# Mutating an antibody Fv against a DUF3006 protein

The target is a DUF3006 domain-containing protein from Bacillales. Its site combines a largely hydrophobic helical face with strands bearing charged side chains.

Target sequence: MRKGIIDRFEGDFAVVEFNGQTEDLLKSDLPEDAKAGDTLIFEDGNVIIDKEGTASRKKEINELMDKLFED

Starting Fv: VH: EVQLVQSGAEVKKPGESLKISCKGSGYELDGDYIAWVRQMPGKGLEWMGMIKITNSRIRYSPSFQGQVTISADKSITTAYLQWSSLKASDTAMYYCARLNVNVHISFAYWGQGTLVTVSS VL: DIVMTQTPLSSPVTLGQPASISCRSSQSLDESLGNIFLSWLQQRPGQPPRLLIYKASNRDSGVPDRFSGSGAGTDFTLKISRVEAEDVGVYYCMQINPRGSTFGGGTKVEIK

Here is the predicted structure of the unmutated complex.
Amino acid sequence: MRKGIIDRFEGDFAVVEFNGQTEDLLKSDLPEDAKAGDTLIFEDGNVIIDKEGTASRKKEINELMDKLFED
Amino acid sequence: EVQLVQSGAEVKKPGESLKISCKGSGYELDGDYIAWVRQMPGKGLEWMGMIKITNSRIRYSPSFQGQVTISADKSITTAYLQWSSLKASDTAMYYCARLNVNVHISFAYWGQGTLVTVSS
Amino acid sequence: DIVMTQTPLSSPVTLGQPASISCRSSQSLDESLGNIFLSWLQQRPGQPPRLLIYKASNRDSGVPDRFSGSGAGTDFTLKISRVEAEDVGVYYCMQINPRGSTFGGGTKVEIK
Repeated sequence: MRKGIIDRFEGDFAVVEFNGQTEDLLKSDLPEDAKAGDTLIFEDGNVIIDKEGTASRKKEINELMDKLFED
Repeated sequence: EVQLVQSGAEVKKPGESLKISCKGSGYELDGDYIAWVRQMPGKGLEWMGMIKITNSRIRYSPSFQGQVTISADKSITTAYLQWSSLKASDTAMYYCARLNVNVHISFAYWGQGTLVTVSS
Repeated sequence: DIVMTQTPLSSPVTLGQPASISCRSSQSLDESLGNIFLSWLQQRPGQPPRLLIYKASNRDSGVPDRFSGSGAGTDFTLKISRVEAEDVGVYYCMQINPRGSTFGGGTKVEIK
């Protein structure tokens, strides 16, 4: 089981971070509804979106940015 | 794919007003932050300020507070940089940059730049 | 404001030789202390800045592995293991903070 986070899309590729380094993956190899910021789980040739992990990480980042921006 | 497209080059006289734009496309921009960066001829990069597009909250560098106005129009995913009265010292290249907050906090996306020339 | 100090100002380098650029911040940028991040940017002649390194040591997509970043606290380094002609340009360190980001003064890398 391997986890990655979609950083952004560039053309036909998704830029995905694994363990602090980015790799380019074909968009066609990812779930159709994948979006930037999604956490992906790669297991046995399958790729799925980790919805709970995605939501938790987005909440954490937004809370940090909101606190710093308010001050 | 994320793109930041800036408005075209401007040639102006001192005292004139100016509003330049930075339009984002190709990506979800809700919650996005756009920064403006000045580069005077032959000089380094200067952070001018940043706006959160969704709520128009703004942070200015102390050096630029009161000197320019940063604004946004969420409906067209566009940030603006505006002067009420240009000076010759405003001659510079102006970049917009988008803060990436998905994986890490960094400015991974940059506009092509808008050259502003202010001369008599 | 956090002051970012880069050295050297200019780094003329023979093709294929290494280059090393130093960046020092006036305050610690350690993430455990609320600091956001340290990045390195490349600006080739006539082009907008380009992200090279984020979080002090992580290469962005498409950045050659001859570029490496290191450091923590107040002292950070960008190294180019073997300088190529396409590496000519100005390199900036940048601390990223929603309250106010700042750039180092830049280091010009050129072929001698």

All structures and outcomes here come from computational prediction, not measurement. Numbering is sequential along each chain. Antibody residues are labelled heavy or light, and unlabelled residues belong to the target.

Initially, heavy CDR-H1 and CDR-H2 cover the helical Met65 and Phe69, while CDR-H3 reaches from Ile61 to the strand residue Asp7. The light chain meets both surfaces. Each step mutates the incumbent, the best design so far.

## Step 1: heavy G31D/I105W/A108L

Heavy Gly31 in CDR-H1 has no stable contact. In CDR-H3, heavy Ile105 grazes Leu64 and Met65, and heavy Ala108 grazes Arg8. The variant ranks better and becomes the incumbent.

Heavy Trp105 lies against Ile61, Leu64 and Met65, heavy Leu108 meets Arg8, and heavy Asp31 brushes Asn62. The larger hydrophobic side chains probably fill spare room, though no mutation can be credited alone.

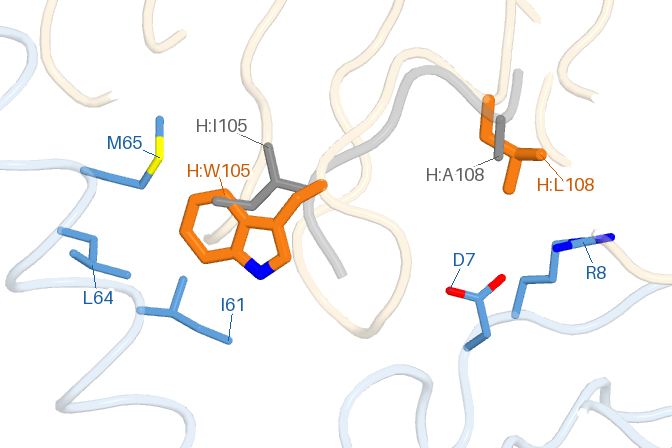
Heavy I105W/A108L near Arg8, Ile61, Leu64 and Met65, with old side chains gray, new ones orange and target residues blue. Only one of the repeated predictions is pictured each time, with dashes for its possible hydrogen bonds; the text counts only contacts that most of the models share.

## Step 2: heavy V103Y/H104S

In CDR-H3, heavy Val103 touches Ile5, Asp7 and Glu17, and heavy His104 hydrogen-bonds to Asp7. Predicted binding is tighter, so both mutations carry forward.

Both new residues bond to Asp7 through their backbones, and heavy Tyr103 also reaches Thr22 and the Gly20 backbone. A richer hydrogen-bond network around Asp7 may explain the gain.

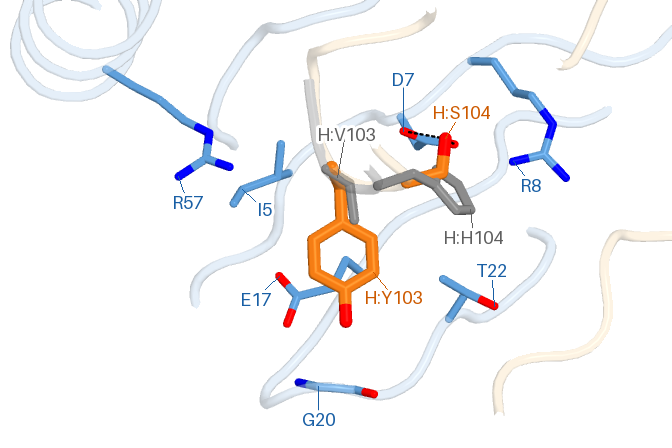
Heavy V103Y/H104S near Asp7, Glu17, Gly20 and Thr22.

## Step 3: heavy M50N/W105E/L108H

Heavy Met50 in CDR-H2 contacts Phe69, heavy Trp105 covers Leu64 and Met65, and heavy Leu108 meets Arg8. This combination ranks far worse and is dropped.

No reliable complex is predicted. Making three hydrophobic contacts polar plausibly costs packing, especially with a charge facing the helix.

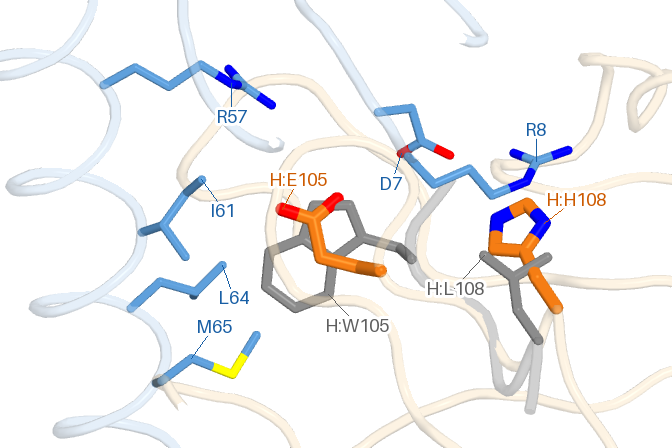
Heavy W105E/L108H with Arg8, Leu64 and Met65.

## Step 4: heavy M50L/R59I and light Y54S/N58S

Heavy Met50 touches Phe69, and heavy Arg59 skims Leu68 through Glu70. Light Tyr54, in the framework, grazes Thr22, while light Asn58 bonds to the Gly20 backbone. The variant ranks worse, and the incumbent stays.

Both heavy replacements contact Phe69, but the light serines hardly reach the target. Lost support along the strands may be responsible.

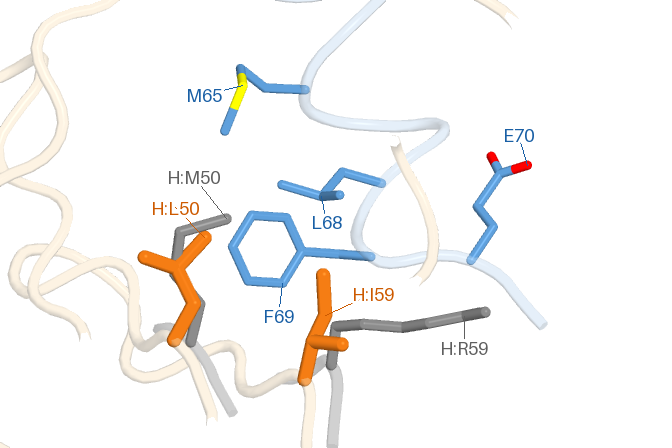
Heavy M50L/R59I near Leu68 and Phe69.

## Step 5: heavy I51V/R57P/R59L/N102S

In CDR-H2, heavy Arg57 rests on Phe69, which heavy Ile51 and Arg59 brush. Heavy Asn102 touches Gly37 and bonds to the Asp7 backbone. The result is predicted to bind far more weakly and is discarded.

Heavy Pro57 and Leu59 still meet Phe69, while heavy Ser102 bonds to the Gly37 backbone instead. These modest shifts do not explain so large a loss.

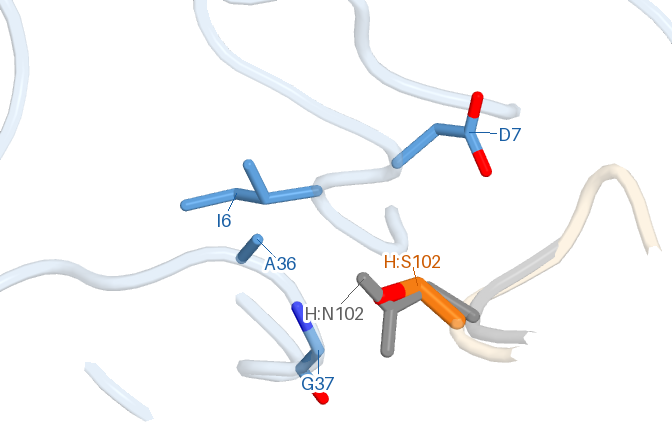
Heavy N102S near Asp7 and Gly37.

## Step 6: heavy Y103V and light L33F/I96L/P98K

Heavy Tyr103 contacts Asp7, Glu17, Gly20 and Thr22. Light Leu33 in CDR-L1 grazes Leu64; in CDR-L3, light Ile96 has no lasting contact and light Pro98 meets Leu68. Ranking better, this variant replaces the incumbent.

The restored heavy Val103 regains Ile5, and light Phe33 settles against Leu64, while light Leu96 and Lys98 only skim the helix. Added aromatic packing may help, but is not isolated.

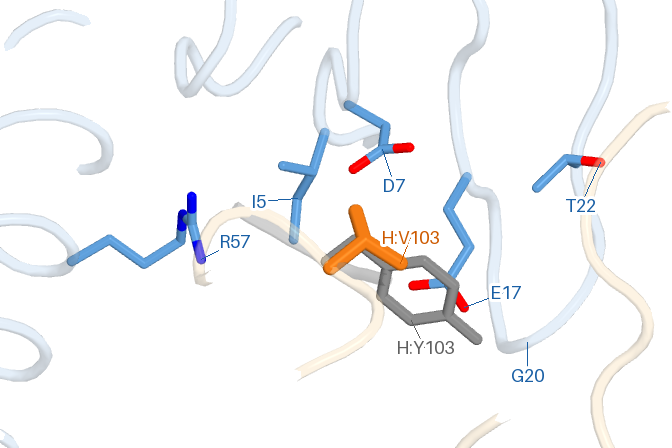
Heavy Y103V near Ile5, Asp7 and Glu17.

## Step 7: heavy L99P/N100S/W105P and light N97V

Heavy Leu99 touches Met65, heavy Asn100 bonds to Asp7, heavy Trp105 covers Ile61 and Met65, and light Asn97 brushes Leu68. The set ranks far worse and is rejected.

Heavy Ser100 keeps the Asp7 bond, but heavy Pro105 loses Ile61 and light Phe33 loses Leu64. Two prolines may also distort CDR-H3.

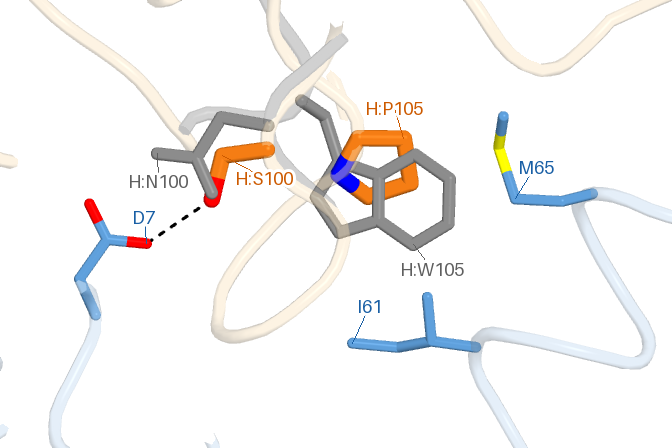
Heavy N100S/W105P near Asp7, Ile61 and Met65.

## Step 8: heavy N102D/V103Y/L108D and light S61D

Heavy Asn102 and Val103 contact Asp7, heavy Leu108 meets Arg8, and light Ser61 touches Val15 and bonds to Asp24. Predicted binding is far weaker, leaving the incumbent in place.

The Fv cannot be placed reliably. Three new carboxylates are probably repelled by the acidic strands, whereas heavy Tyr103 was accommodated earlier.

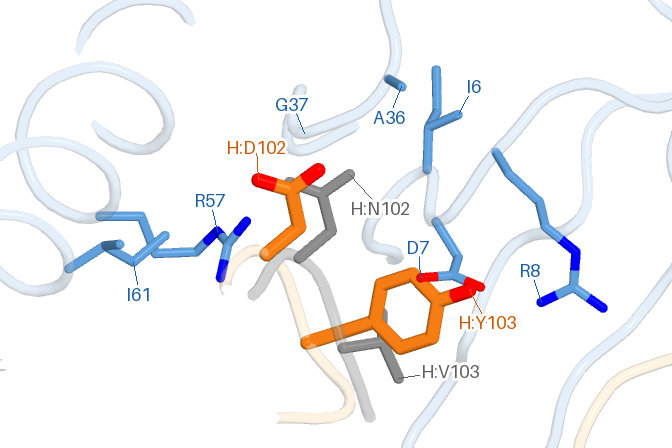
Heavy N102D/V103Y, laid onto the incumbent's pose, with Asp7, Arg8 and Gly37.

## Step 9: heavy I53V/T54D/I58T

In CDR-H2, heavy Ile53 and Thr54 lack stable contacts, and heavy Ile58 grazes Phe69. The variant ranks about the same and is not kept. Contacts are unchanged, suggesting that these positions are peripheral.

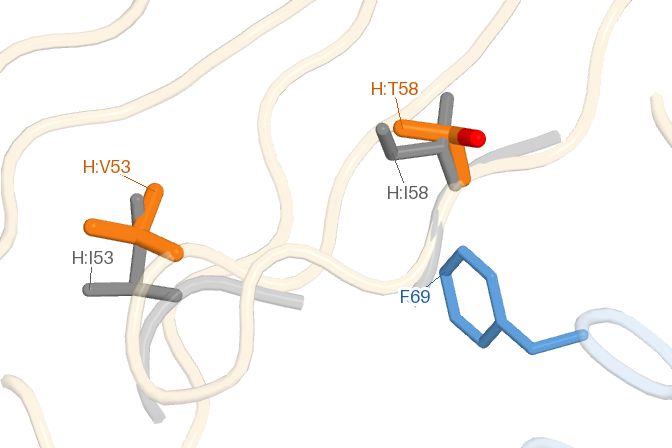
Heavy I53V/I58T with Phe69.

## Step 10: heavy N102Y and light F33Q/N97I

Heavy Asn102 bonds to the Asp7 backbone, light Phe33 rests on Leu64, and light Asn97 skims Leu68. Predicted binding hardly changes, so the incumbent remains.

Heavy Tyr102 trades Asp7 for Ala36 and Ile61, heavy Val103 gains a backbone bond to Asp7, and light Gln33 meets Glu60. Gains and losses may cancel.

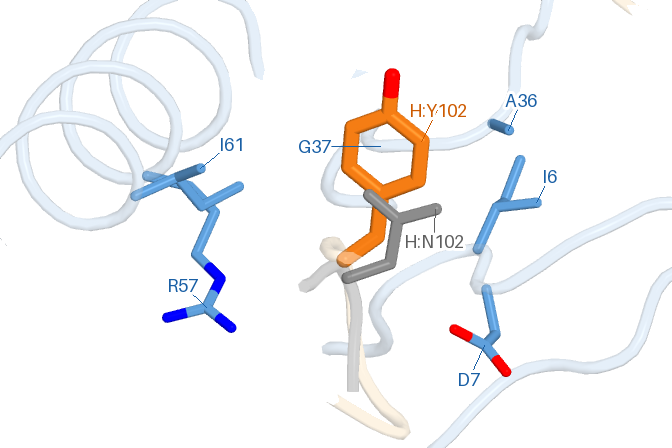
Heavy N102Y near Asp7, Ala36, Gly37 and Ile61.

## Step 11: heavy M50W

Heavy Met50 lies against Leu68. Tryptophan ranks worse and is not adopted.

It contacts Phe69 instead, while heavy Lys52 loses Phe69 and heavy Arg59 loses Leu68. The bulky ring probably crowds its neighbours.

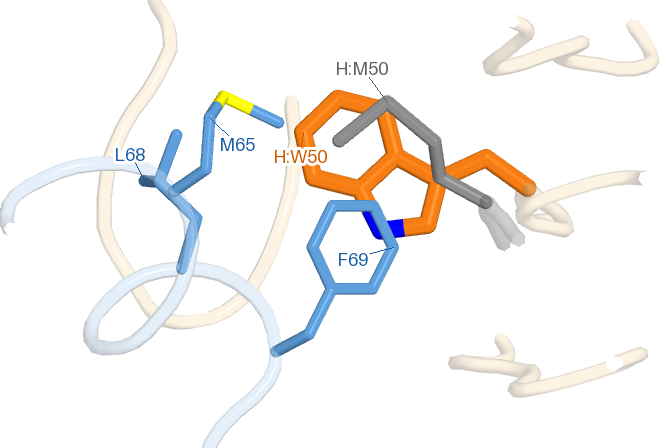
Heavy M50W near Met65, Leu68 and Phe69.

## Step 12: heavy N100K/N102D/L108W

Heavy Asn100 and Asn102 both hydrogen-bond to Asp7, and heavy Leu108 touches Arg8. The variant ranks far worse and is set aside.

With no trustworthy complex, the cause is uncertain. Disrupted bonding around Asp7 is plausible, and heavy N102D is shared with step 8.

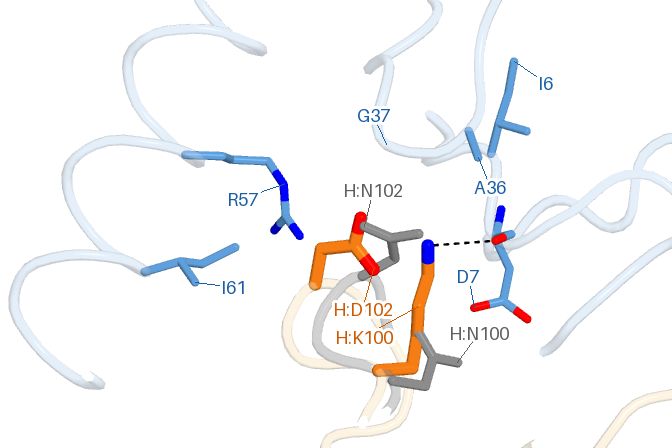
Heavy N100K/N102D with Asp7, Gly37 and Arg57.

## Step 13: heavy Y33V

Heavy Tyr33 in CDR-H1 sits against Met65 and Phe69. With valine, the Fv is predicted to bind more tightly and becomes the incumbent.

Heavy Val33 keeps both contacts, heavy Asp31 and Lys52 gain Met65, and heavy Met50 gains Phe69. The smaller side chain may let neighbours close in, outweighing losses that include the salt bridge from heavy Arg57 to target Asp66.

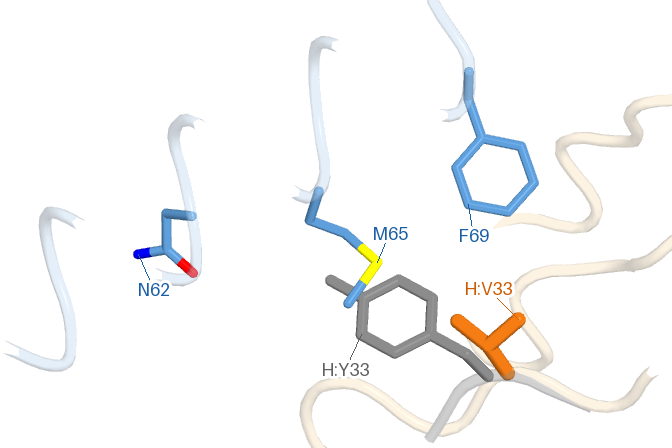
Heavy Y33V near Asn62, Met65 and Phe69.

## Step 14: light K98M

Light Lys98 brushes Lys67 and Leu68. Methionine ranks about level and is not retained. It lies against Lys67, a contact that apparently adds little.

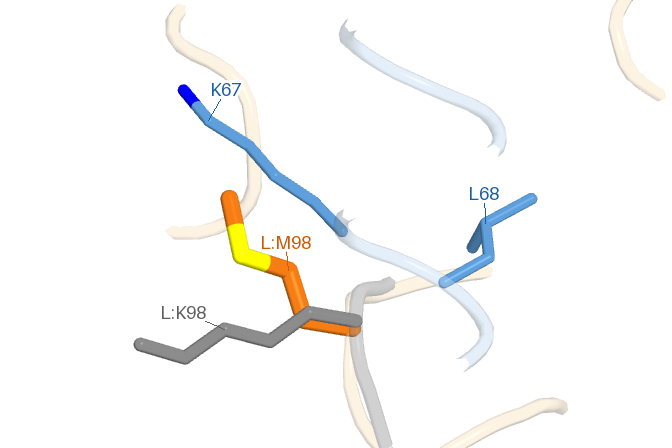
Light K98M near Lys67 and Leu68.

## Step 15: heavy E28D/I58T/W105P and light G100P

Heavy Trp105 spans Ile61, Leu64 and Leu68, and heavy Ile58 grazes Phe69. Heavy Glu28 and light Gly100 have no persistent contacts. Far weaker binding is predicted, and the incumbent stands.

Heavy Pro105 retains only Leu64. As in step 7, losing the broad indole is a likely cause, though other mutations accompany it.

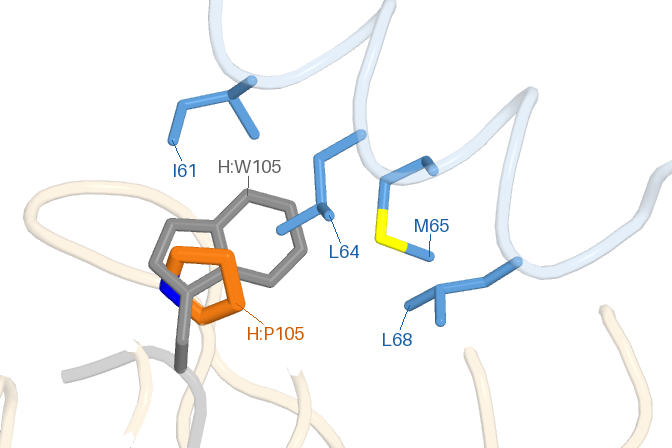
Heavy W105P near Ile61, Leu64 and Leu68.

## Step 16: heavy R59K

Heavy Arg59 touches Phe69 and bonds to the backbones of Leu68 and Glu70. The ranking is essentially unchanged, and arginine stays. Lysine makes the same contacts, suggesting that either long, positive donor serves.

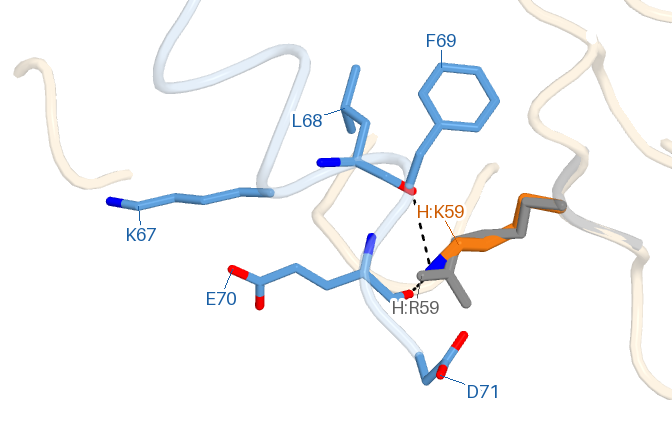
Heavy R59K near Leu68, Phe69 and Glu70.

## Heavy G31D/Y33V/H104S/I105W/A108L and light L33F/I96L/P98K

The incumbent from step 13 is the best design overall. It ranks far better than the start, and its interface is predicted with confidence.

Final Fv: VH: EVQLVQSGAEVKKPGESLKISCKGSGYELDDDVIAWVRQMPGKGLEWMGMIKITNSRIRYSPSFQGQVTISADKSITTAYLQWSSLKASDTAMYYCARLNVNVSWSFLYWGQGTLVTVSS VL: DIVMTQTPLSSPVTLGQPASISCRSSQSLDESFGNIFLSWLQQRPGQPPRLLIYKASNRDSGVPDRFSGSGAGTDFTLKISRVEAEDVGVYYCMQLNKRGSTFGGGTKVEIK

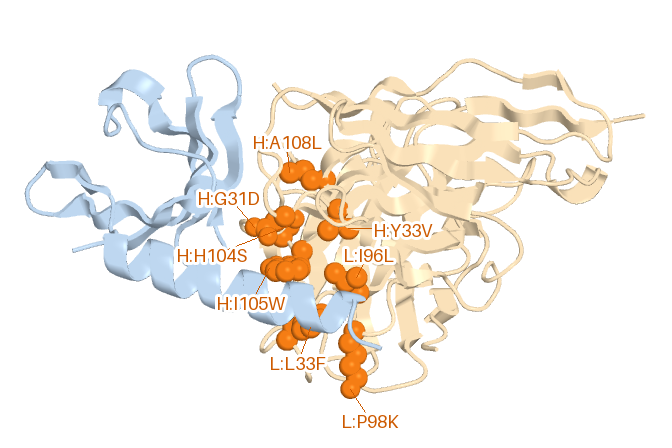
The final complex, with the target pale blue, the Fv pale orange and side chains that differ from the start as orange spheres.

Against Ile61, Leu64, Met65, Leu68 and Phe69, the predictions favor hydrophobic side chains sized to their positions. Single mutations support valine over tyrosine at heavy 33 and methionine over tryptophan at heavy 50. Heavy Trp105 and, less clearly, light Phe33 draw support from grouped mutations. Arginine or lysine at heavy 59 suits the backbone at the helix end.

Along the strands, the predictions favor neutral hydrogen-bonding partners for Asp7, such as heavy Asn100 and Asn102, with heavy Leu108 against Arg8. They also favor keeping light Tyr54, Asn58 and Ser61, which meet target Glu17, Gly20 and Asp24. Combined mutations argue against new charges near Asp7 or Asp24, prolines in CDR-H3, and polar replacements for the hydrophobic heavy-chain contacts.